A helical minibinder for an F420-dependent oxidoreductase

An aspartate sits in a target loop at the centre of a site otherwise rich in arginine and lysine, beside exposed backbone and a nonpolar patch. The target is a TIGR03668 family PPOX class F420-dependent oxidoreductase from Actinomycetota, and the binder has 65 residues. All structures and outcomes described here are computed predictions, untested by experiment.

Target sequence: MRLSPEGIQQRLSAARSATLGTNDGAGRTHLVPIVFAHRDGVIYTAIDAKPKTTLRLRRIRNIEINPQVSVLVDHYEDDWDRLWWIRLDGVAQIASDGPLRETALELLAEKYPVYAGQPPPGPAIAITVKHIRSWSAS

Starting binder: GDSDDDDEALLEEMKEALEMAYEIYDEEYDEFVAKNGGNEEALEDFLDDFDAFIQMIYIYYSLKQ

Predicted complex (target, then binder):
């Protein structure tokens, strides 16, 4: 059955991992695991790779080509009565500095305490959610 | 135990794992560039894979709590 807005918020707040999907402009999908924070219809994640070159990560290059992205948050366990998934489709913005990056890092540090002492050195990605789909086994 | 003490120990373990991960990837980056220099697509994938590895360290320690 579909999750209520409250059920979605609770699961997004509690979940520790998600999968980010981006597209390379030729129709090829790129999927990566992320840690994330969610607030007010926006998903935040950040890049932890230290800059070594002017080159960009694949996901960053993909977002610059096509900012339409998807995030899957799902839960698998052997008790199939406890399964669920949430898919969030949205538009990504890359924030290398400024208030948007500061907001992303604050929210990520609230959820992942290591970021408070070791903030991610790369840009933030803020995804404005346009559509949500969900399913739960119970 | 006390969950605050356990959480502090896990955070320190995570920091050590991250330190080691960055050292390994610094060495692997130099080797990768030496073998693949000029192939921008391969370098973009290498950098993305490294970030995914760091994200998995965060996920792993978040789930151990």
């Amino acid at each position: 059955m579909r999750l209520s807005p409250e059920g979605i918020q609770q699961r997004l707040s509690a979940a520790r991992s998600a999968t980010l999907g981006t597209n390379d402009g030729a129709g090829r999908t790129h999927l990566v695991p992320i840690v994330f924070a969610h607030r007010d219809g926006v998903i935040y994640t950040a890049i932890d790779a230290k800059p070594k070159t002017t080159l960009r990560l694949r996901r960053i290059r993909n977002i610059e080509i096509n900012p339409q992205v998807s995030v899957l948050v799902d839960h698998y366990e052997d008790d199939w009565d406890r399964l669920w998934w949430i898919r969030l489709d949205g538009v990504a913005q890359i924030a290398s500095d400024g208030p948007l990056r500061e907001t992303a890092l604050e929210l990520l540090a609230e959820k992942y305490p290591v970021y408070a002492g070791q903030p991610p050195p790369g840009p933030a990605i803020a995804i404005t959610v346009k559509h949500i789909r969900s399913w739960s086994a119970s | 135990g006390d969950s605050d003490d356990d959480d502090e120990a896990l955070l320190e373990e995570m920091k050590e794992a991250l330190e080691m991960a960055y050292e390994i990837y610094d060495e692997e980056y130099d080797e990768f560039v030496a073998k693949n220099g000029g192939n921008e697509e391969a370098l973009e994938d290498f950098l993305d894979d490294f970030d995914a590895f760091i994200q998995m360290i965060y996920i792993y320690y978040s789930l151990k709590q």

Binder helix 2 makes most of the starting interface. Its E44, D45 and D48 face target R58, R59 and R61, while its D51, Q55 and Y58 surround the central aspartate, target D48. Helix 1 reaches target D48, K50, K52 and V114. Edits always refer to the binder, and each variant is compared with its parent, the best design up to that point.

Carrying M14F, D48G, F50Y and Q55P, the binder is predicted to bind far worse than the parent. No reliable complex emerges. Glycine removes the carboxylate that pairs with target R59, and proline removes hydrogen bonds to target V35, A46 and D48. Both residues also tend to destabilize helices, making them likelier culprits than the aromatic edits.

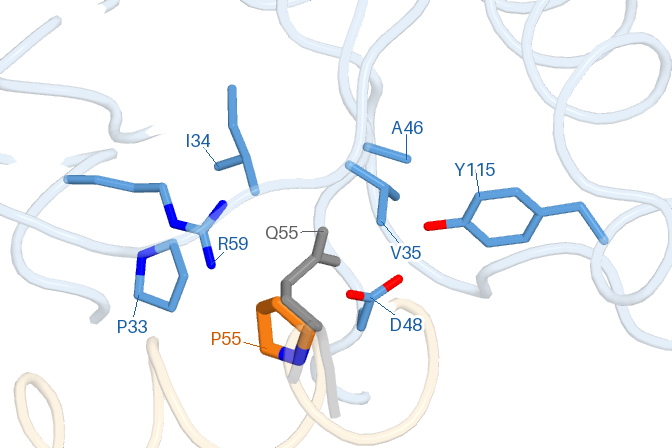
Q55P with target V35, A46 and D48, showing the old side chain in gray, the new one in orange and target residues in blue. Throughout, dashed lines are the polar contacts of just the one model drawn; the discussion ignores those that don't recur across predictions.

The interaction made by the E41Q, D48N, I59F variant is predicted to lose much of the parent's strength. Its placement is uncertain. In the parent, binder D48 bonds to the backbone of target R58 and R59 and forms a salt bridge with R59, a role that neutral asparagine could only partly fill. Phenylalanine may also crowd target S17 and V35.

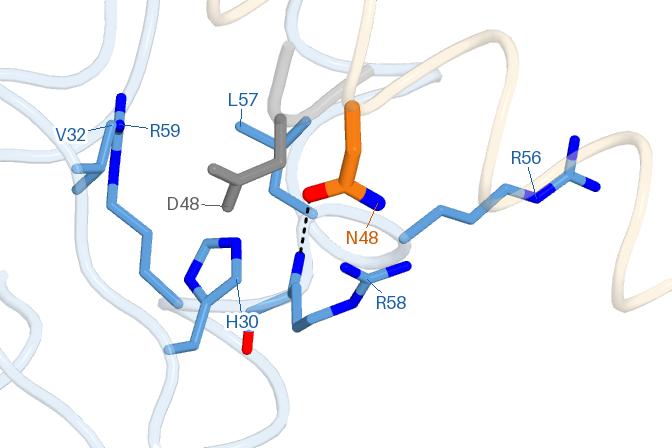
D48N with target H30, L57, R58 and R59.

Y29E, F50Y and A52P are evaluated next, and the result is a far looser predicted binder, without a dependable bound structure. The edits remove the ring lying against target K52 and put proline into helix 2 opposite target P33, where it probably distorts the binding face.

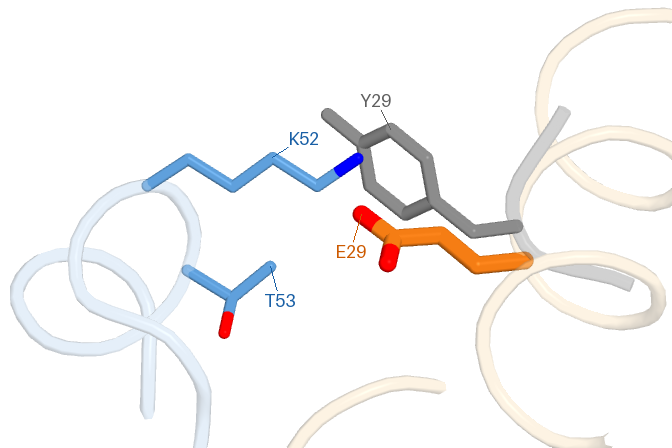
Y29E beside target K52 and T53.

With E44F, F50R and Q55L, the modelled association seems to deteriorate. Leucine rests on target P33, I34 and V35 but cannot make glutamine's hydrogen bonds, which may leave polar groups unsatisfied. Binder F44 trades a salt bridge to target R61 for packing along the arginines, and binder R50 loses the contact with target A49.

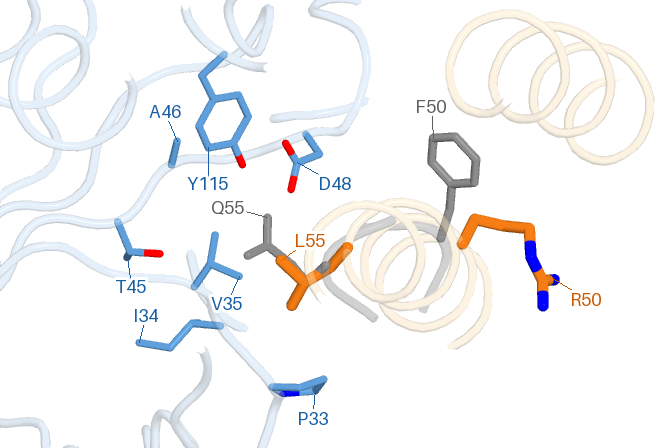
Q55L and F50R with target P33, I34, V35 and D48.

Carrying E40M, D51S and S62V, the binder is expected to bind far worse, and it cannot be placed reliably. In the parent, binder D51 bonds to the backbone of target D48 and A49 and pairs with target R59. Serine may be too short for this, although the edits facing target L55 and R16 could contribute.

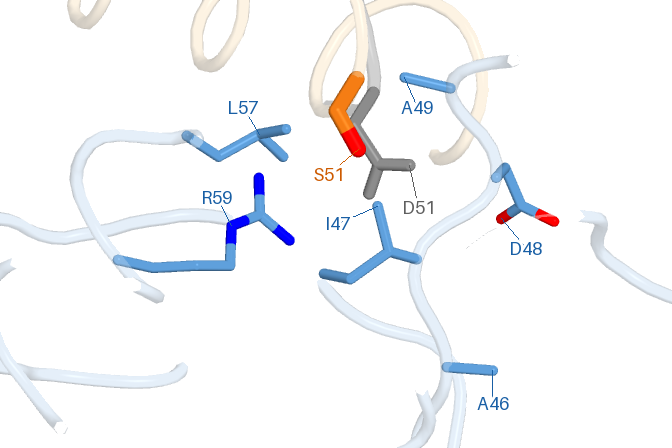
D51S with target D48, A49 and R59.

The computed interaction of the L18N, D51E, I54Y, M56I variant weakens greatly, leaving no trustworthy complex. Glutamate may overshoot the loop backbone that aspartate reaches, and tyrosine adds bulk against target D48. The other edits alter packing on target P33 and a marginal contact near target V114.

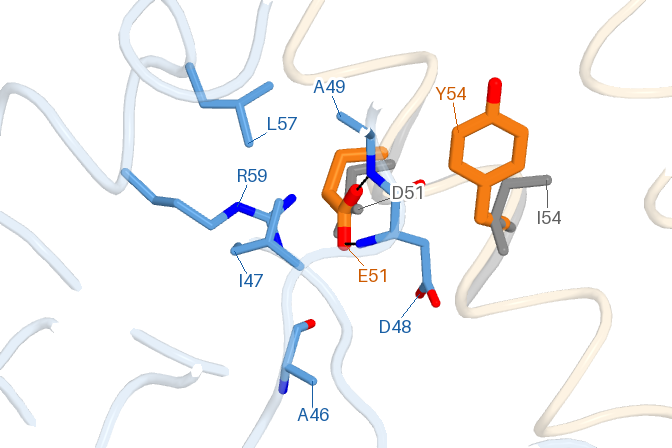
D51E and I54Y with target I47, D48, A49 and R59.

E44F, Q55H and L63Q are evaluated together, and the result is a tighter predicted binder that becomes the parent. Binder H55 keeps glutamine's hydrogen bonds to target D48 and the backbone of V35 and A46, while adding packing on V35 and D48. Binder F44 lies along target R56, R58 and R61, and binder Q63 still touches target R16. Since E44F also appears in the Q55L variant, which is predicted to be weaker, histidine is a plausible source of the gain, though it is not isolated.

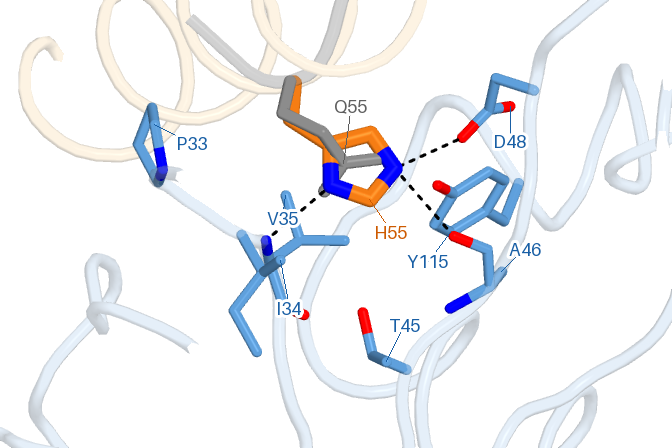
Q55H with target I34, V35, A46 and D48.

With K15I, F44E, D51N and A52S, the predicted association seems to improve, and all four edits are carried forward. Binder N51 keeps the bonds to the target loop backbone, giving up the salt bridge to target R59 but removing a like charge beside target D48. Binder S52 adds a hydrogen bond to target R59, and the restored E44 pairs with target R56, R58 and R61. Binder I15 makes no lasting contact. Better charge matching is a reasonable explanation for the combined effect.

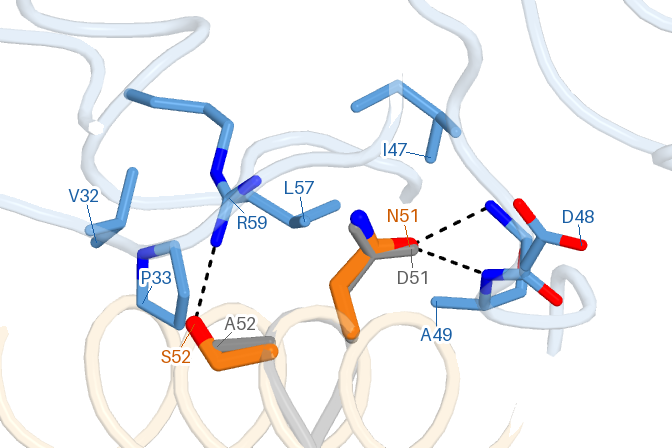
D51N and A52S with target P33, D48, A49 and R59.

Carrying Y22M, L43T, E44N and Y58S, the binder is predicted to bind far worse than this new parent, with no settled position. Both replaced tyrosines hydrogen-bond to target D48, and binder Y58 also covers target V35, V114 and Y115. Losing these along with the charge at position 44 probably removes too much at once.

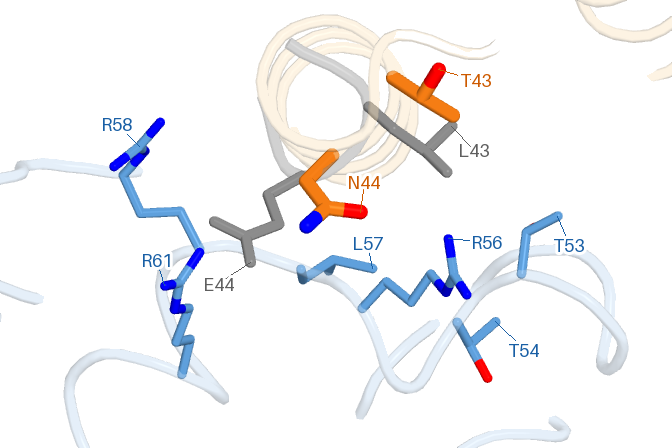
E44N and L43T with target T53, T54, R56, R58 and R61.

The modelled interaction of the Y25D, E44D, L47M variant loses strength. The shorter binder D44 keeps a salt bridge to target R56 but not those to R58 and R61. A new pairing of binder D25 with target K52 and broader packing by binder M47 apparently do not compensate.

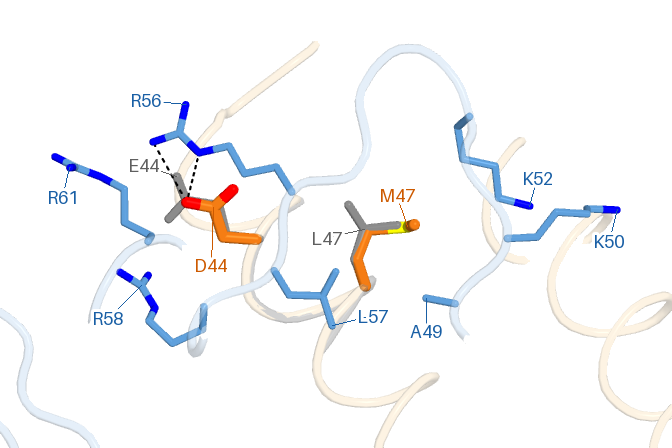
E44D and L47M with target K52, R56, L57, R58 and R61.

Evaluation of Y29W, N51T and S52I gives a far looser predicted binder whose bound geometry is unresolved. Threonine probably cannot reach the backbone of target D48 and A49 as asparagine does, and isoleucine lacks the hydroxyl that bonds to target R59. Tryptophan also replaces a tyrosine bonded to target T53.

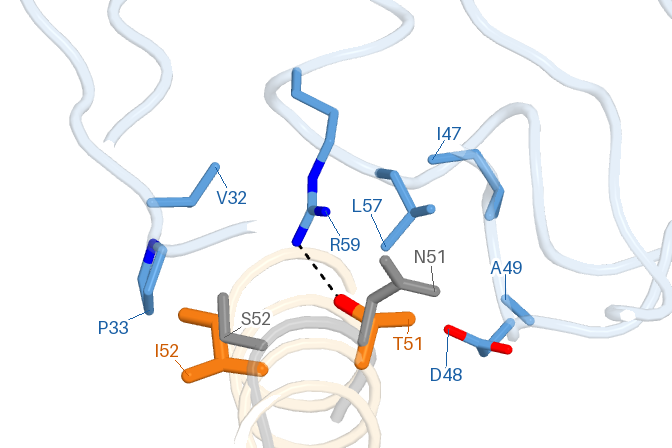
N51T and S52I with target P33, D48, A49 and R59.

With D26E, E44D and S62F, the computed association seems to deteriorate. Binder E26 preserves the salt bridge to target K52, and binder F62 gains packing on target Y112, P113 and V114. Binder D44, however, now pairs only with target R61. This echoes the earlier E44D variant and suggests that glutamate spans these arginines better than aspartate.

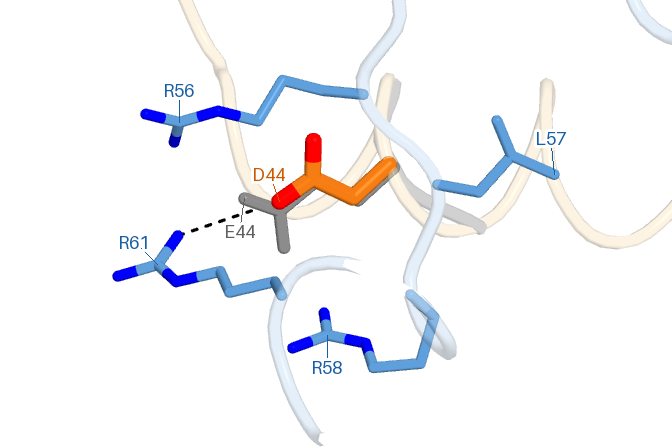
E44D with target R56, L57, R58 and R61.

Carrying Y22R, D26Y, D45E and L47Y, the binder is predicted to bind far worse than the parent, and no clear binding mode is found. The edits remove the tyrosine bonded to the backbone of target D48 and the aspartate paired with target K52, while bringing a positive charge near target K50. Tyrosine may also be too large for leucine's place against target L57, and the acid facing target R58 is lengthened. Any of these could contribute.

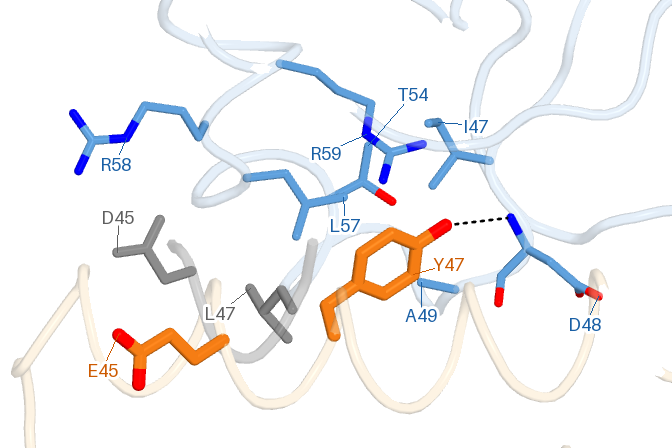
L47Y and D45E with target A49, T54, L57 and R58.

The interaction made by the D26L, M56R, Y58K variant is predicted to keep roughly the strength of the parent, which is retained. Binder K58 forms a salt bridge with target D48 and still lies against target V114 and Y115, while the new arginine keeps methionine's contact with target P33. The salt bridge from position 26 to target K52 disappears, so gains and losses may cancel.

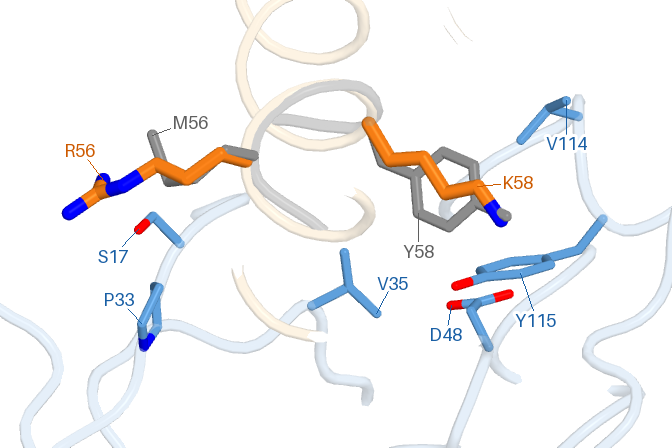
Y58K and M56R with target P33, D48, V114 and Y115.

E41A, L43I, M56L and S62G are evaluated together, and the result is a looser predicted binder. Binder A41 keeps its backbone hydrogen bond to target R58, binder L56 still rests on target P33, and position 43 stays at the fringe of the site. Binder G62 only grazes target R16, and glycine may loosen the end of the helix. Elsewhere, binder D26 and Y29 shift away from target K52. These modest changes do not point to a clear cause.

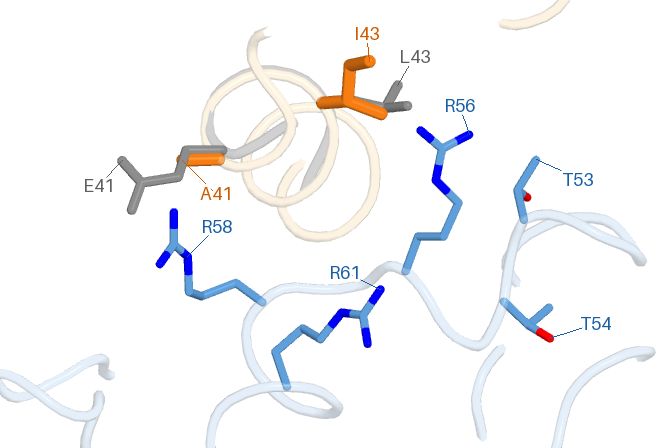
E41A and L43I with target T53, T54, R56 and R58.

With L47M, F50W, I54R and H55Y, the modelled association seems to deteriorate sharply. Binder Y55 bonds to target T45 and the backbone of A46, but gives up histidine's hydrogen bonds to target V35 and D48. Binder W50 no longer meets target A49. Binder R54 gains a salt bridge with target D48 and binder M47 packs more widely, so added contacts do not guarantee a better prediction. The larger rings at positions 50 and 55 may simply fit poorly.

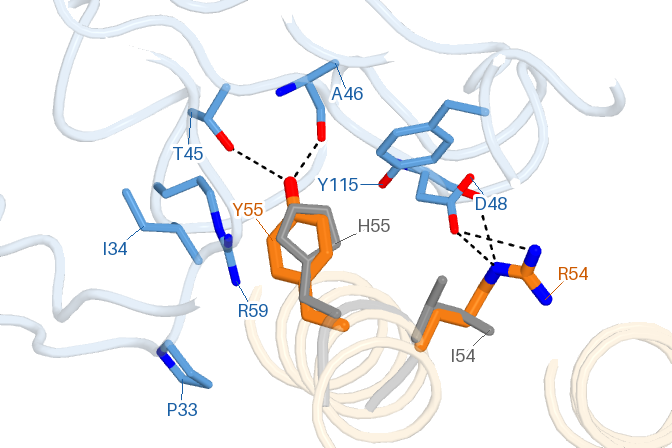
H55Y and I54R with target P33, I34, T45, A46 and D48.

Carrying M14F, E44S and H55A, the binder is expected to bind worse than the parent. Alanine makes none of histidine's side-chain hydrogen bonds and scarcely reaches target P33, I34 and V35. Binder S44 hydrogen-bonds to target R61 and the backbone of R56 but cannot form salt bridges, while binder F14 keeps the contact with target V114. The vacated space at position 55 and the lost charge are both plausible causes.

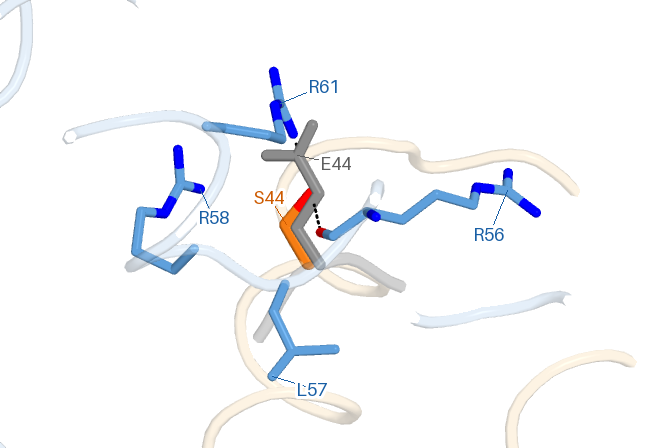
E44S with target R56, L57, R58 and R61.

The computed interaction of the Y22A, N51D, H55Q variant loses strength against the parent. Two of these edits restore starting residues. Binder D51 regains its salt bridge to target R59 but again puts a negative charge beside target D48, and binder Q55 has the same hydrogen-bond partners as histidine. Binder A22 loses both the bond to the backbone of target D48 and the packing on target K50. The outcome is consistent with a preference for N51 and H55, although the missing tyrosine could also account for it.

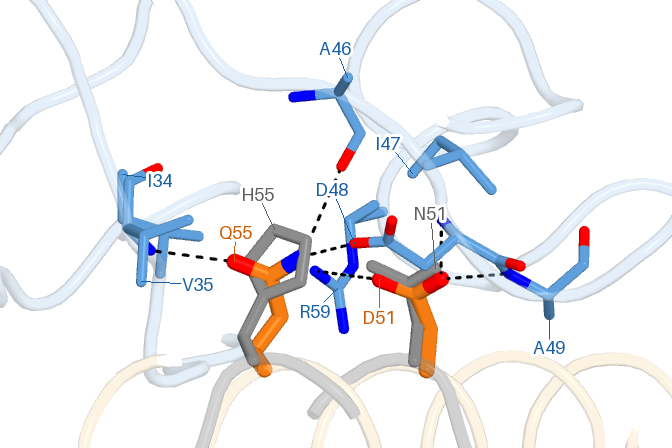
N51D and H55Q with target V35, A46, D48, A49 and R59.

Evaluation of E19K, V33K and Y58I gives a tighter predicted binder, and all three edits are kept. Binder I58 gives up tyrosine's contacts with target D48, keeps those with target V35, V114 and Y115, and adds target Y112. A branched hydrocarbon seems well suited to this largely nonpolar patch. Neither new lysine makes a lasting contact with the target, so isoleucine is the most direct explanation, but an effect of the lysines on the fold or charge of this acidic binder cannot be excluded.

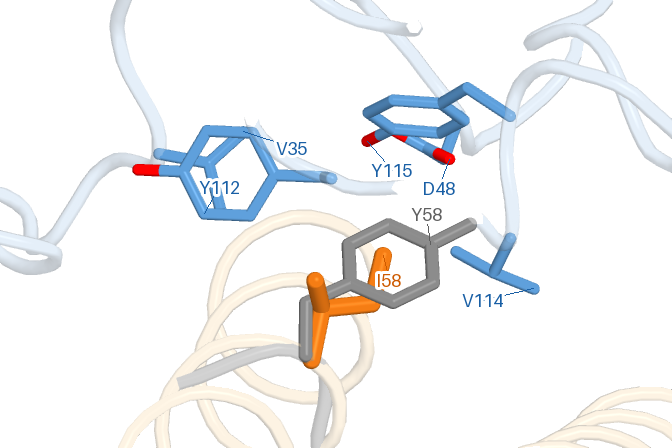
Y58I with target V35, D48, Y112, V114 and Y115.

This last variant is the best overall and is predicted to bind far better than the starting design, with a confidently modelled interface. It differs from the start by K15I, E19K, V33K, D51N, A52S, Q55H, Y58I and L63Q.

Final binder: GDSDDDDEALLEEMIEALKMAYEIYDEEYDEFKAKNGGNEEALEDFLDDFNSFIHMIIIYYSQKQ

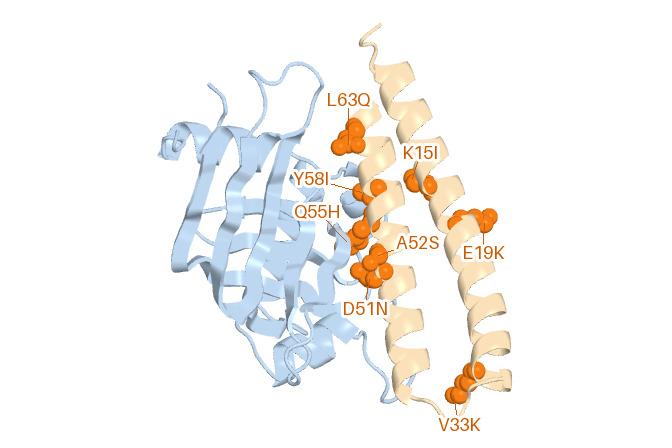
The whole final complex, with the target in pale blue, the binder in pale orange and the side chains that differ from the start as orange spheres.

The predictions favor a binder whose second helix presents an acidic stretch, a polar middle and a nonpolar stretch, in that order. In the first, binder D48 engages target R59 and the neighbouring backbone, supported by binder E41 and D45 against target R58, with leucine at position 47 on target L55 and L57. Glutamate appears preferable to aspartate at position 44, although phenylalanine is tolerated and E44 is not among the steady contacts of the final complex. In the middle, the favored side chains are asparagine at position 51 for the backbone of target D48 and A49, serine at 52 for target R59, and histidine at 55 to link target V35, A46 and D48. Beyond them, position 58 seems to need enough hydrocarbon to cover target V114 and Y115, as isoleucine does. Helix 1 adds Y22 against the backbone of target D48, and D26 and Y29 against target K52.

Because the edits come in groups, the cautions are inferences as well. The predictions disfavor proline or glycine in helix 2, loss of the acid at binder position 48 or the tyrosine at 22, side chains longer or shorter than asparagine at 51, and residues at 55 that cannot keep histidine's hydrogen bonds. An extra salt bridge or aromatic contact elsewhere does not appear to make up for a poorer fit around the central target aspartate.